# Reshaping a nanobody against ferrous iron transport protein A

The target is ferrous iron transport protein A: MRRRHRGGRRGHQHGHGKARDLYGACVGKQYTVEEVPATALLSCLGICPKSVVRKKYCYRMGGPVLLQVGSREVAVGKDIASQIIVREV

The starting binder is a nanobody: QVQLQESGGGLVQAGGSLRLSCAASGSISSDVYMGWYRQAPGKQREFVAISGSTLVYPAGSVKGRFTISRDNAKNTVYLQMNSLEPEDTAVYYCNVPRGDNIYWGQGTQVTVSA

Folding the sequences together gives this model.
């Protein structure tokens, strides 16, 4: 069970808007990265906390999320994208 | 409007190779992405590979066996399929996702016999 729900209290997230996983996030918008999974070398691609990325497309039915990270285009698979936590800019 | 023409499908023995082509025509910018999906009998359509101007991304199930490439001057994407297995039997569809629209080709049949 998530620890924030054990108290039933409103948290820090209400003061900064809602965080969500990158895979489920809306296409076409820019996001600030808040969390990344420890098992991926995402920092080499410019995907790390406080980075800004734009979600360009989601290739459904097993395809990746396509991101713009600075001048680079980066494809991130569903499993990893679901573990990246972002907040709309 | 974008028109997509697939070619290169056919019957091949397991372990063989095929090269699929998809030419895009009509009003298409050079920065669009082109990709391949496939649909086996009785299954949902699934992602195979995508190519952009510098980006290539094959699905994990075909990585190492399929190679996607693109000729930007011709707006043509290719799918080189090596080490084919009977499980690769499907209709292969080219697509171009563009803004709010997804343009699909009519598909080309690939049949891999044991």
């Amino acid at each position: 069970m998530r620890r924030r729900h054990r108290g039933g209290r409103r948290g820090h997230q209400h003061g900064h808007g809602k965080a969500r996983d990158l895979y489920g996030a809306c296409v076409g918008k820019q996001y600030t990265v808040e969390e990344v999974p420890a098992t991926a070398l995402l920092s080499c691609l410019g995907i790390c906390p406080k980075s800004v990325v734009r979600k360009k497309y989601c290739y459904r039915m097993g395809g990746p999320v396509l991101l713009q990270v600075g001048s680079r285009e980066v494809a991130v698979g569903k499993d990893i994208a679901s573990q990246i936590i972002v907040r709309e800019v | 409007q974008v028109q997509l023409q697939e070619s290169g499908g056919g019957l091949v023995q397991a372990g063989g190779s095929l090269r699929l082509s998809c030419a895009a025509s009509g009003s298409i910018s050079s920065d669009v992405y082109m990709g391949w999906y496939r649909q086996a009998p009785g299954k949902q359509r699934e992602f195979v590979a995508i190519s952009g101007s510098t980006l290539v991304y094959p699905a994990g199930s075909v990585k190492g066996r399929f190679t996607i490439s693109r000729d930007n001057a011709k707006n043509t994407v290719y799918l080189q399929m090596n080490s084919l297995e009977p499980e690769d039997t499907a209709v292969y569809y080219c697509n171009v996702p563009r803004g709010d629209n997804i343009y699909w080709g009519q598909g080309t049949q690939v049949t891999v016999s044991a």

Residues are numbered sequentially along each chain, not by an antibody scheme. Every structure and binding effect here is computed, not measured.

The site spans target strands carrying Lys56, Tyr57, Tyr59, Pro64, Leu66, Glu73 and Ala75, plus a loop around Arg60 and Met61. The binder meets it with all three CDR loops and framework residues Tyr37 and Phe47. Each variant is built from the template, meaning the best design so far, and replacements always refer to the binder.

## Tyr33 to Ile, Ser53 to Gly, Tyr57 to His

Q: In CDR1, Tyr33 hydrogen-bonds to target Lys56 and Glu73 and rests against Leu66. In CDR2, Ser53 grazes target Glu73, and Tyr57 covers target Pro64 and Ala75. What is the net effect of these replacements?

A: A predicted loss in binding, with no reliable pose. Isoleucine cannot make tyrosine's hydrogen bonds, which may contribute.

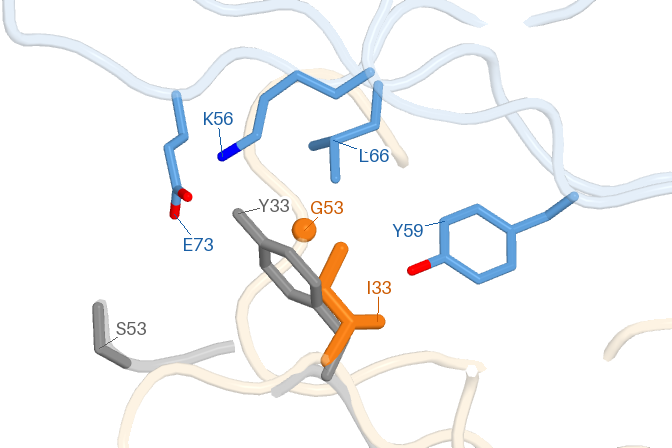
Tyr33 to Ile and Ser53 to Gly near target Lys56 and Glu73, with old side chains gray, new ones orange and target residues blue. Only one of the repeated predictions is pictured each time, with dashes for its possible hydrogen bonds; the discussion ignores those that don't recur across predictions.

## Leu55 to Gly, Tyr57 to Ile

Q: Both original CDR2 residues touch target Ala75, and Tyr57 also meets Pro64. Is this variant stronger or weaker than the template?

A: Weaker, by prediction, and its placement is uncertain. Shrinking two neighbors at once may leave target Ala75 poorly covered.

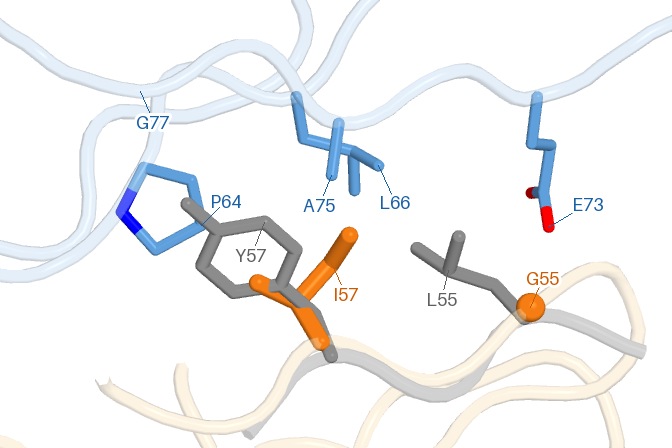
Leu55 to Gly and Tyr57 to Ile near target Pro64 and Ala75.

## Tyr33 to Phe, Tyr57 to Lys, Pro97 to Ile

Q: Tyr33 bonds to target Lys56 and Glu73, Tyr57 covers target Pro64, and CDR3's Pro97 lies against target Tyr57 and Tyr59. Do these replacements raise binding?

A: They don't; they lower predicted binding, and no clear pose emerges. Losing a hydroxyl and putting charge beside a nonpolar patch could both be costly.

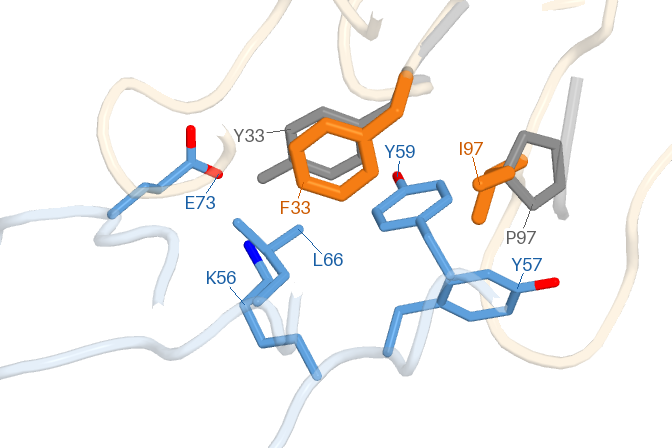
Tyr33 to Phe and Pro97 to Ile near target Tyr57, Tyr59 and Glu73.

## Ile50 to Tyr, Leu55 to Ser, Tyr57 to Arg

Q: These CDR2 residues touch target Tyr59, Ala75 and Pro64, respectively. Would you expect the replacements to help engagement?

A: No, they should hinder it greatly. The pose is unresolved, perhaps because three nonpolar contacts are disturbed together.

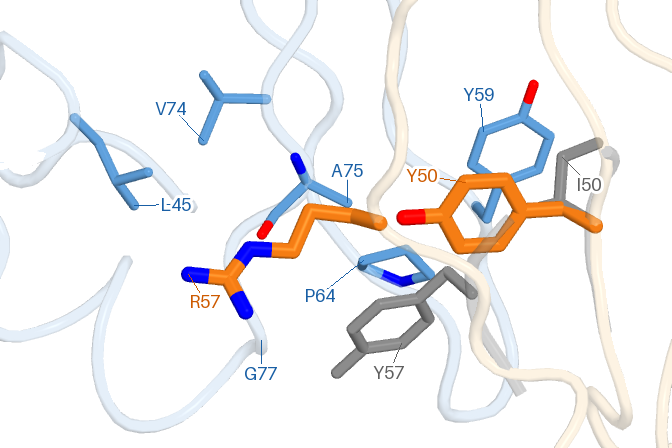
Ile50 to Tyr and Tyr57 to Arg near target Tyr59 and Pro64.

## Tyr33 to Lys, Ile50 to Pro, Pro97 to Val

Q: Tyr33 bonds to target Lys56 and Glu73, while Ile50 and Pro97 flank target Tyr59. What is the net effect?

A: A computed loss, without a dependable pose. Proline restricts the backbone and might distort the base of CDR2.

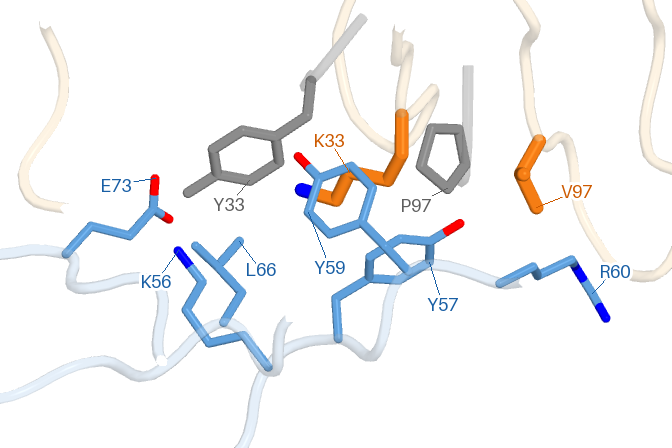
Tyr33 to Lys and Pro97 to Val near target Tyr59 and Glu73.

## Tyr33 to Lys, Tyr57 to Trp

Q: The outgoing tyrosines touch target Lys56, Leu66 and Glu73, and target Pro64 and Ala75, respectively. Stronger or weaker?

A: Neither; it is predicted to be about on par, and the template stays. Lys33 forms a salt bridge with target Glu73, and Trp57 meets target Pro64 and Gly77. The binder shifts, gaining backbone hydrogen bonds to target Ala75 while Phe47 loses several contacts, so the changes may cancel.

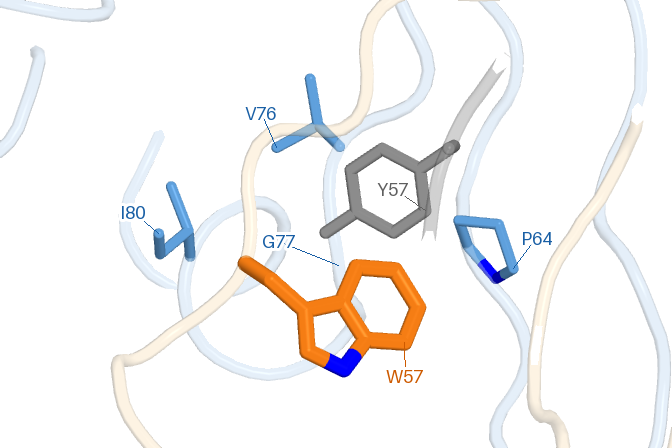
Tyr57 to Trp near target Pro64 and Gly77, with the old binder laid onto the new pose.

## Tyr33 to Ile, Leu55 to Ala

Q: Tyr33 bonds to target Lys56 and Glu73, and Leu55 touches target Ala75. Does this pair raise binding?

A: It doesn't; modelled binding falls and the pose is uncertain. Both replacements shorten the binder's reach, and Ile33 offers no polar partner for target Glu73.

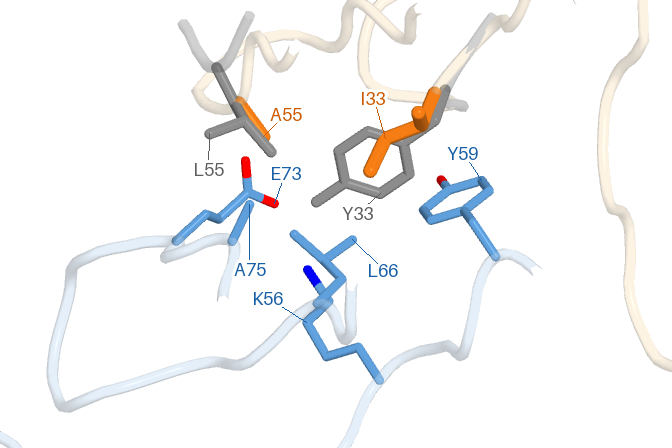
Tyr33 to Ile and Leu55 to Ala near target Glu73 and Ala75.

## Ser53 to His, Tyr57 to Trp, Pro97 to Val

Q: Ser53 brushes target Glu73, Tyr57 covers target Pro64 and Ala75, and Pro97 meets both target tyrosines. Should this help engagement?

A: No, it should hinder it, and no trustworthy pose appears. Trp57 is tolerated alongside Lys33, so its companions here may be responsible.

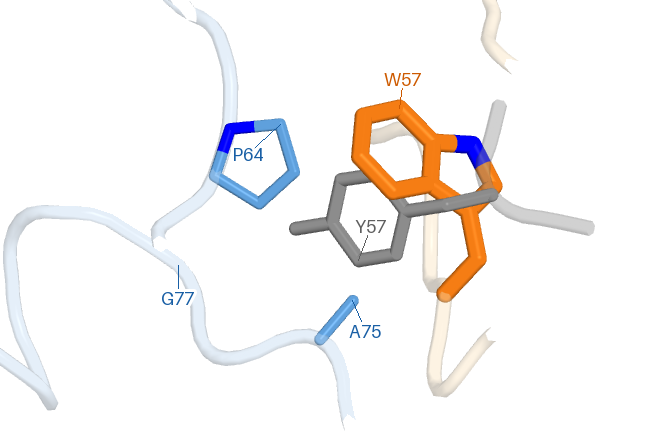
Tyr57 to Trp near target Pro64, Ala75 and Gly77.

## Leu55 to Ile, Pro97 to Val, Ile102 to Val

Q: Leu55 touches target Ala75, Pro97 meets both target tyrosines, and CDR3's Ile102 skims target Tyr57 and Arg60. What is the net effect?

A: A large predicted loss, with no settled pose. The contacts do not explain why such modest changes cost so much, though every variant carrying Val97 fares poorly.

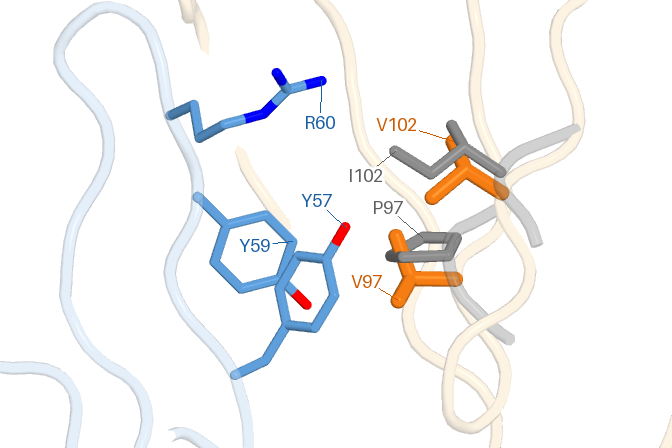
Pro97 to Val and Ile102 to Val near target Tyr57, Tyr59 and Arg60.

## Pro97 to Phe, Ile102 to Tyr

Q: Pro97 sits against target Tyr57 and Tyr59, while Ile102 only just reaches target Tyr57 and Arg60. Stronger or weaker?

A: Neither, by prediction, so the template is unchanged. Phe97 keeps both tyrosine contacts, and Tyr102 meets target Tyr59 and hydrogen-bonds to the Arg60 backbone. The pose moves, however, separating Tyr33 from target Lys56 and Leu55 from target Ala75, which may offset the gains.

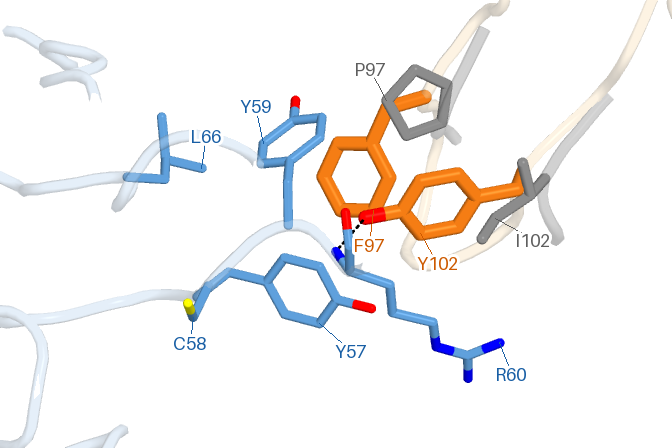
Pro97 to Phe and Ile102 to Tyr near target Tyr59 and Arg60, with the old binder laid onto the new pose.

## Asp31 to Ile, Pro97 to Leu, Ile102 to Leu

Q: CDR1's Asp31 has no steady contact, Pro97 meets both target tyrosines, and Ile102 skims target Tyr57 and Arg60. Does this variant raise binding?

A: It does, by a large predicted margin, and becomes the template. Leu97 touches both target tyrosines and Leu102 reaches Tyr59, while Ile31 stays clear. The binder shifts: Val56 gains target Leu41 and a backbone bond to Ala75, Pro58 gains target Ile80, and Phe47 loses some contacts. Flexible, nonpolar leucines plausibly suit the rings, though no replacement is tested alone.

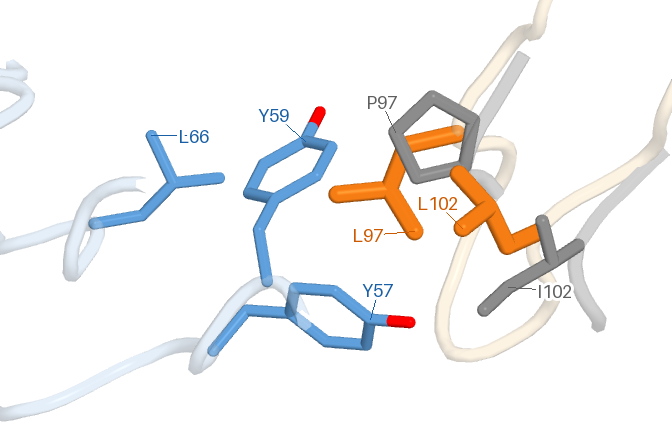
Pro97 to Leu and Ile102 to Leu near target Tyr57 and Tyr59, with the old binder laid onto the new pose.

## Ile50 to Arg, Val56 to Ile, Pro58 to Tyr

Q: Ile50 touches target Tyr59, Val56 meets target Leu41 and bonds to the Ala75 and Gly77 backbone, and Pro58 touches target Ile80. Would you expect these to help?

A: No, they should hinder engagement severely. There is no firm pose; three larger side chains, one charged, may crowd CDR2.

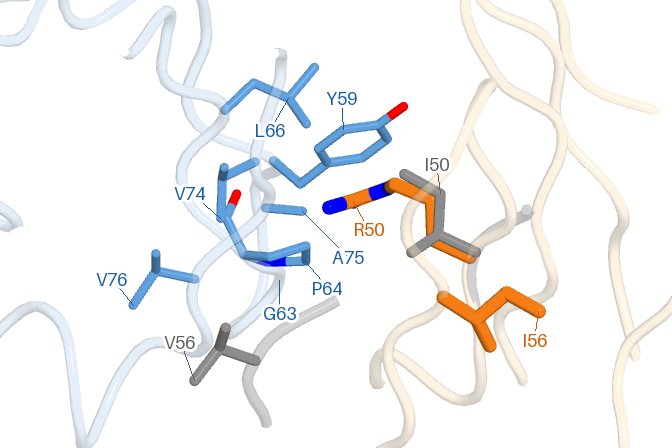
Ile50 to Arg and Val56 to Ile near target Tyr59 and Ala75.

## Ser30 to Gly, Tyr57 to Ile

Q: CDR1's Ser30 makes no lasting contact, and Tyr57 now rests on target Gly77. What is the net effect?

A: A predicted gain, making this the template. Gly30 stays off the target and Ile57 only brushes target Gly77 and Ile80, so the contacts offer little explanation.

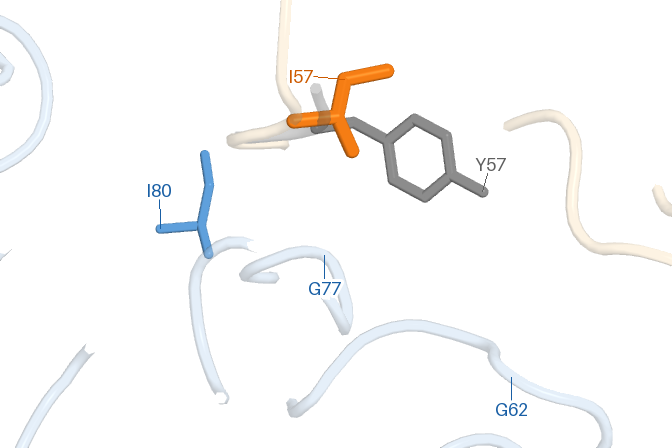
Tyr57 to Ile near target Gly77 and Ile80.

## Val56 to Glu, Leu97 to Pro, Leu102 to Val

Q: Val56 touches target Leu41, while the two leucines cover target Tyr57, Tyr59 and Arg60. Stronger or weaker?

A: Much weaker, by prediction, with no credible pose. Charge beside target Leu41 and thinner cover for the target tyrosines are both plausible causes.

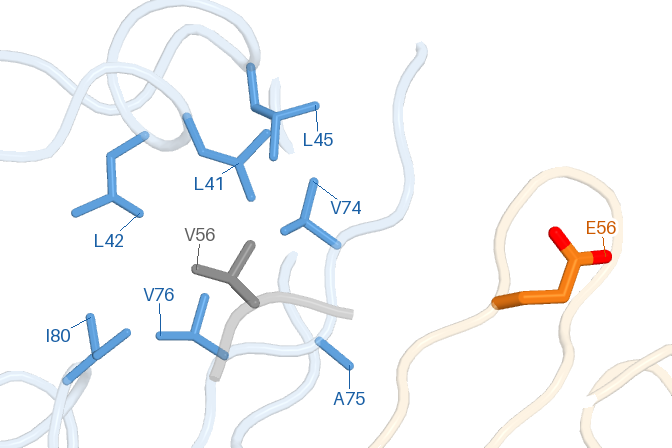
Val56 to Glu near target Leu41 and Ala75.

## Ser53 to Arg, Ile57 to Tyr, Leu97 to Pro

Q: Ser53 now touches target Glu73 and Val74, Ile57 brushes target Gly77 and Ile80, and Leu97 meets both target tyrosines. Does this raise binding?

A: It doesn't; predicted binding drops sharply and the pose is unclear. Both variants restoring Pro97 fall steeply, suggesting that Leu97 matters, although bulky Arg53 could contribute.

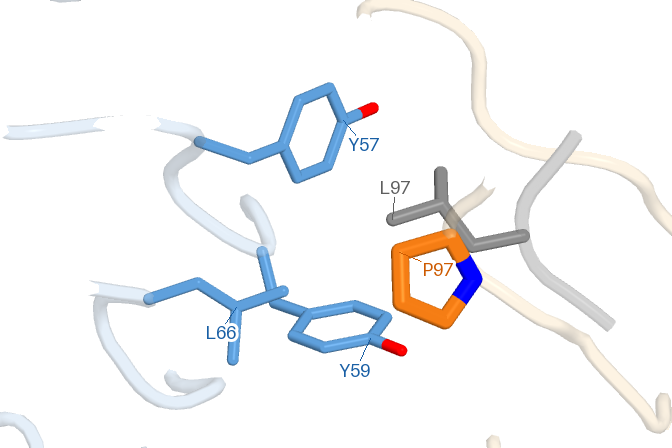
Leu97 to Pro near target Tyr57 and Tyr59.

## Val32 to Glu, Ile57 to Tyr, Pro58 to Leu

Q: CDR1's Val32 has no steady contact, Ile57 brushes target Gly77 and Ile80, and Pro58 touches target Asp79 and Ile80. Should these help engagement?

A: Yes, they should, and they are carried forward. Glu32 forms a salt bridge with target Lys56, despite sitting near the like-charged Glu73. Tyr57 again covers target Pro64 and Ala75, while Leu58 makes no steady contact. As the pose shifts, Tyr33 loses its bond to target Lys56, Ser53 loses its contacts, and both framework aromatics gain packing. The charge pair and restored packing may together explain the gain.

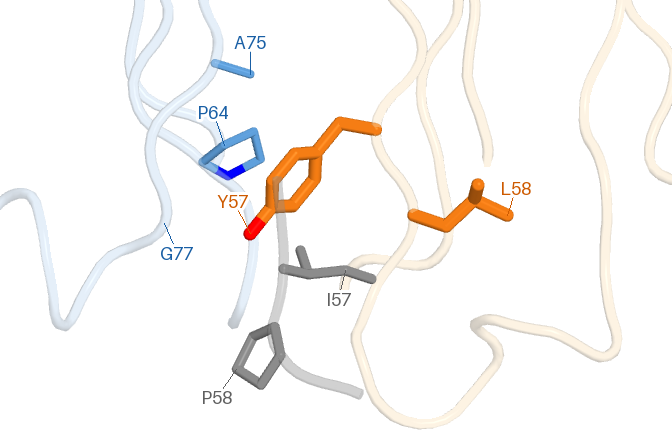
Ile57 to Tyr and Pro58 to Leu near target Pro64 and Ala75, with the old binder laid onto the new pose.

## What this target wants

That last variant is the best overall, with a confidently modelled interface and far stronger predicted binding than the start. It carries Gly30, Ile31, Glu32, Leu58, Leu97 and Leu102.

Its sequence is: QVQLQESGGGLVQAGGSLRLSCAASGSISGIEYMGWYRQAPGKQREFVAISGSTLVYLAGSVKGRFTISRDNAKNTVYLQMNSLEPEDTAVYYCNVLRGDNLYWGQGTQVTVSA

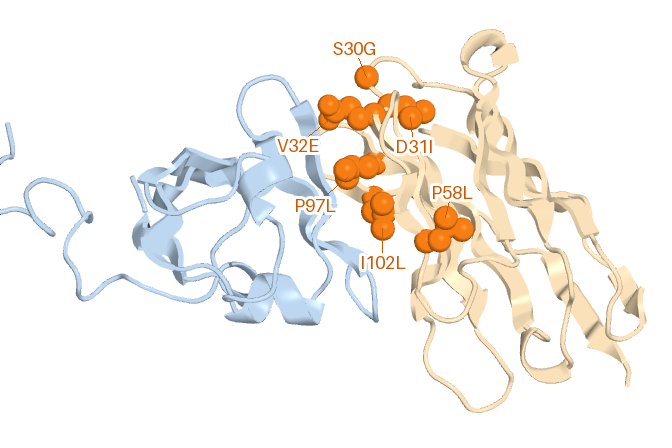
The final complex, with the target pale blue, the binder pale orange and side chains that differ from the start as orange spheres.

The predictions favor nonpolar cover for target Tyr57 and Tyr59, supplied by binder Leu97, Leu102 and Ile50. Framework aromatics Tyr37 and Phe47 add packing and hydrogen bonds to the target's Arg60 and Met61 backbone. Binder Leu55 and Tyr57 cover the patch at target Pro64 and Ala75, though isoleucine serves at 57 in a shifted pose. Target Lys56 and Glu73 suit polar partners, here binder Glu32 and Tyr33.

The predictions disfavor variants that replace Ile50 or Leu55, remove the polar group at 33, put charge at 56 or 57, or place valine or isoleucine at 97 or restore proline there. Since every variant combines replacements, these preferences remain inferences.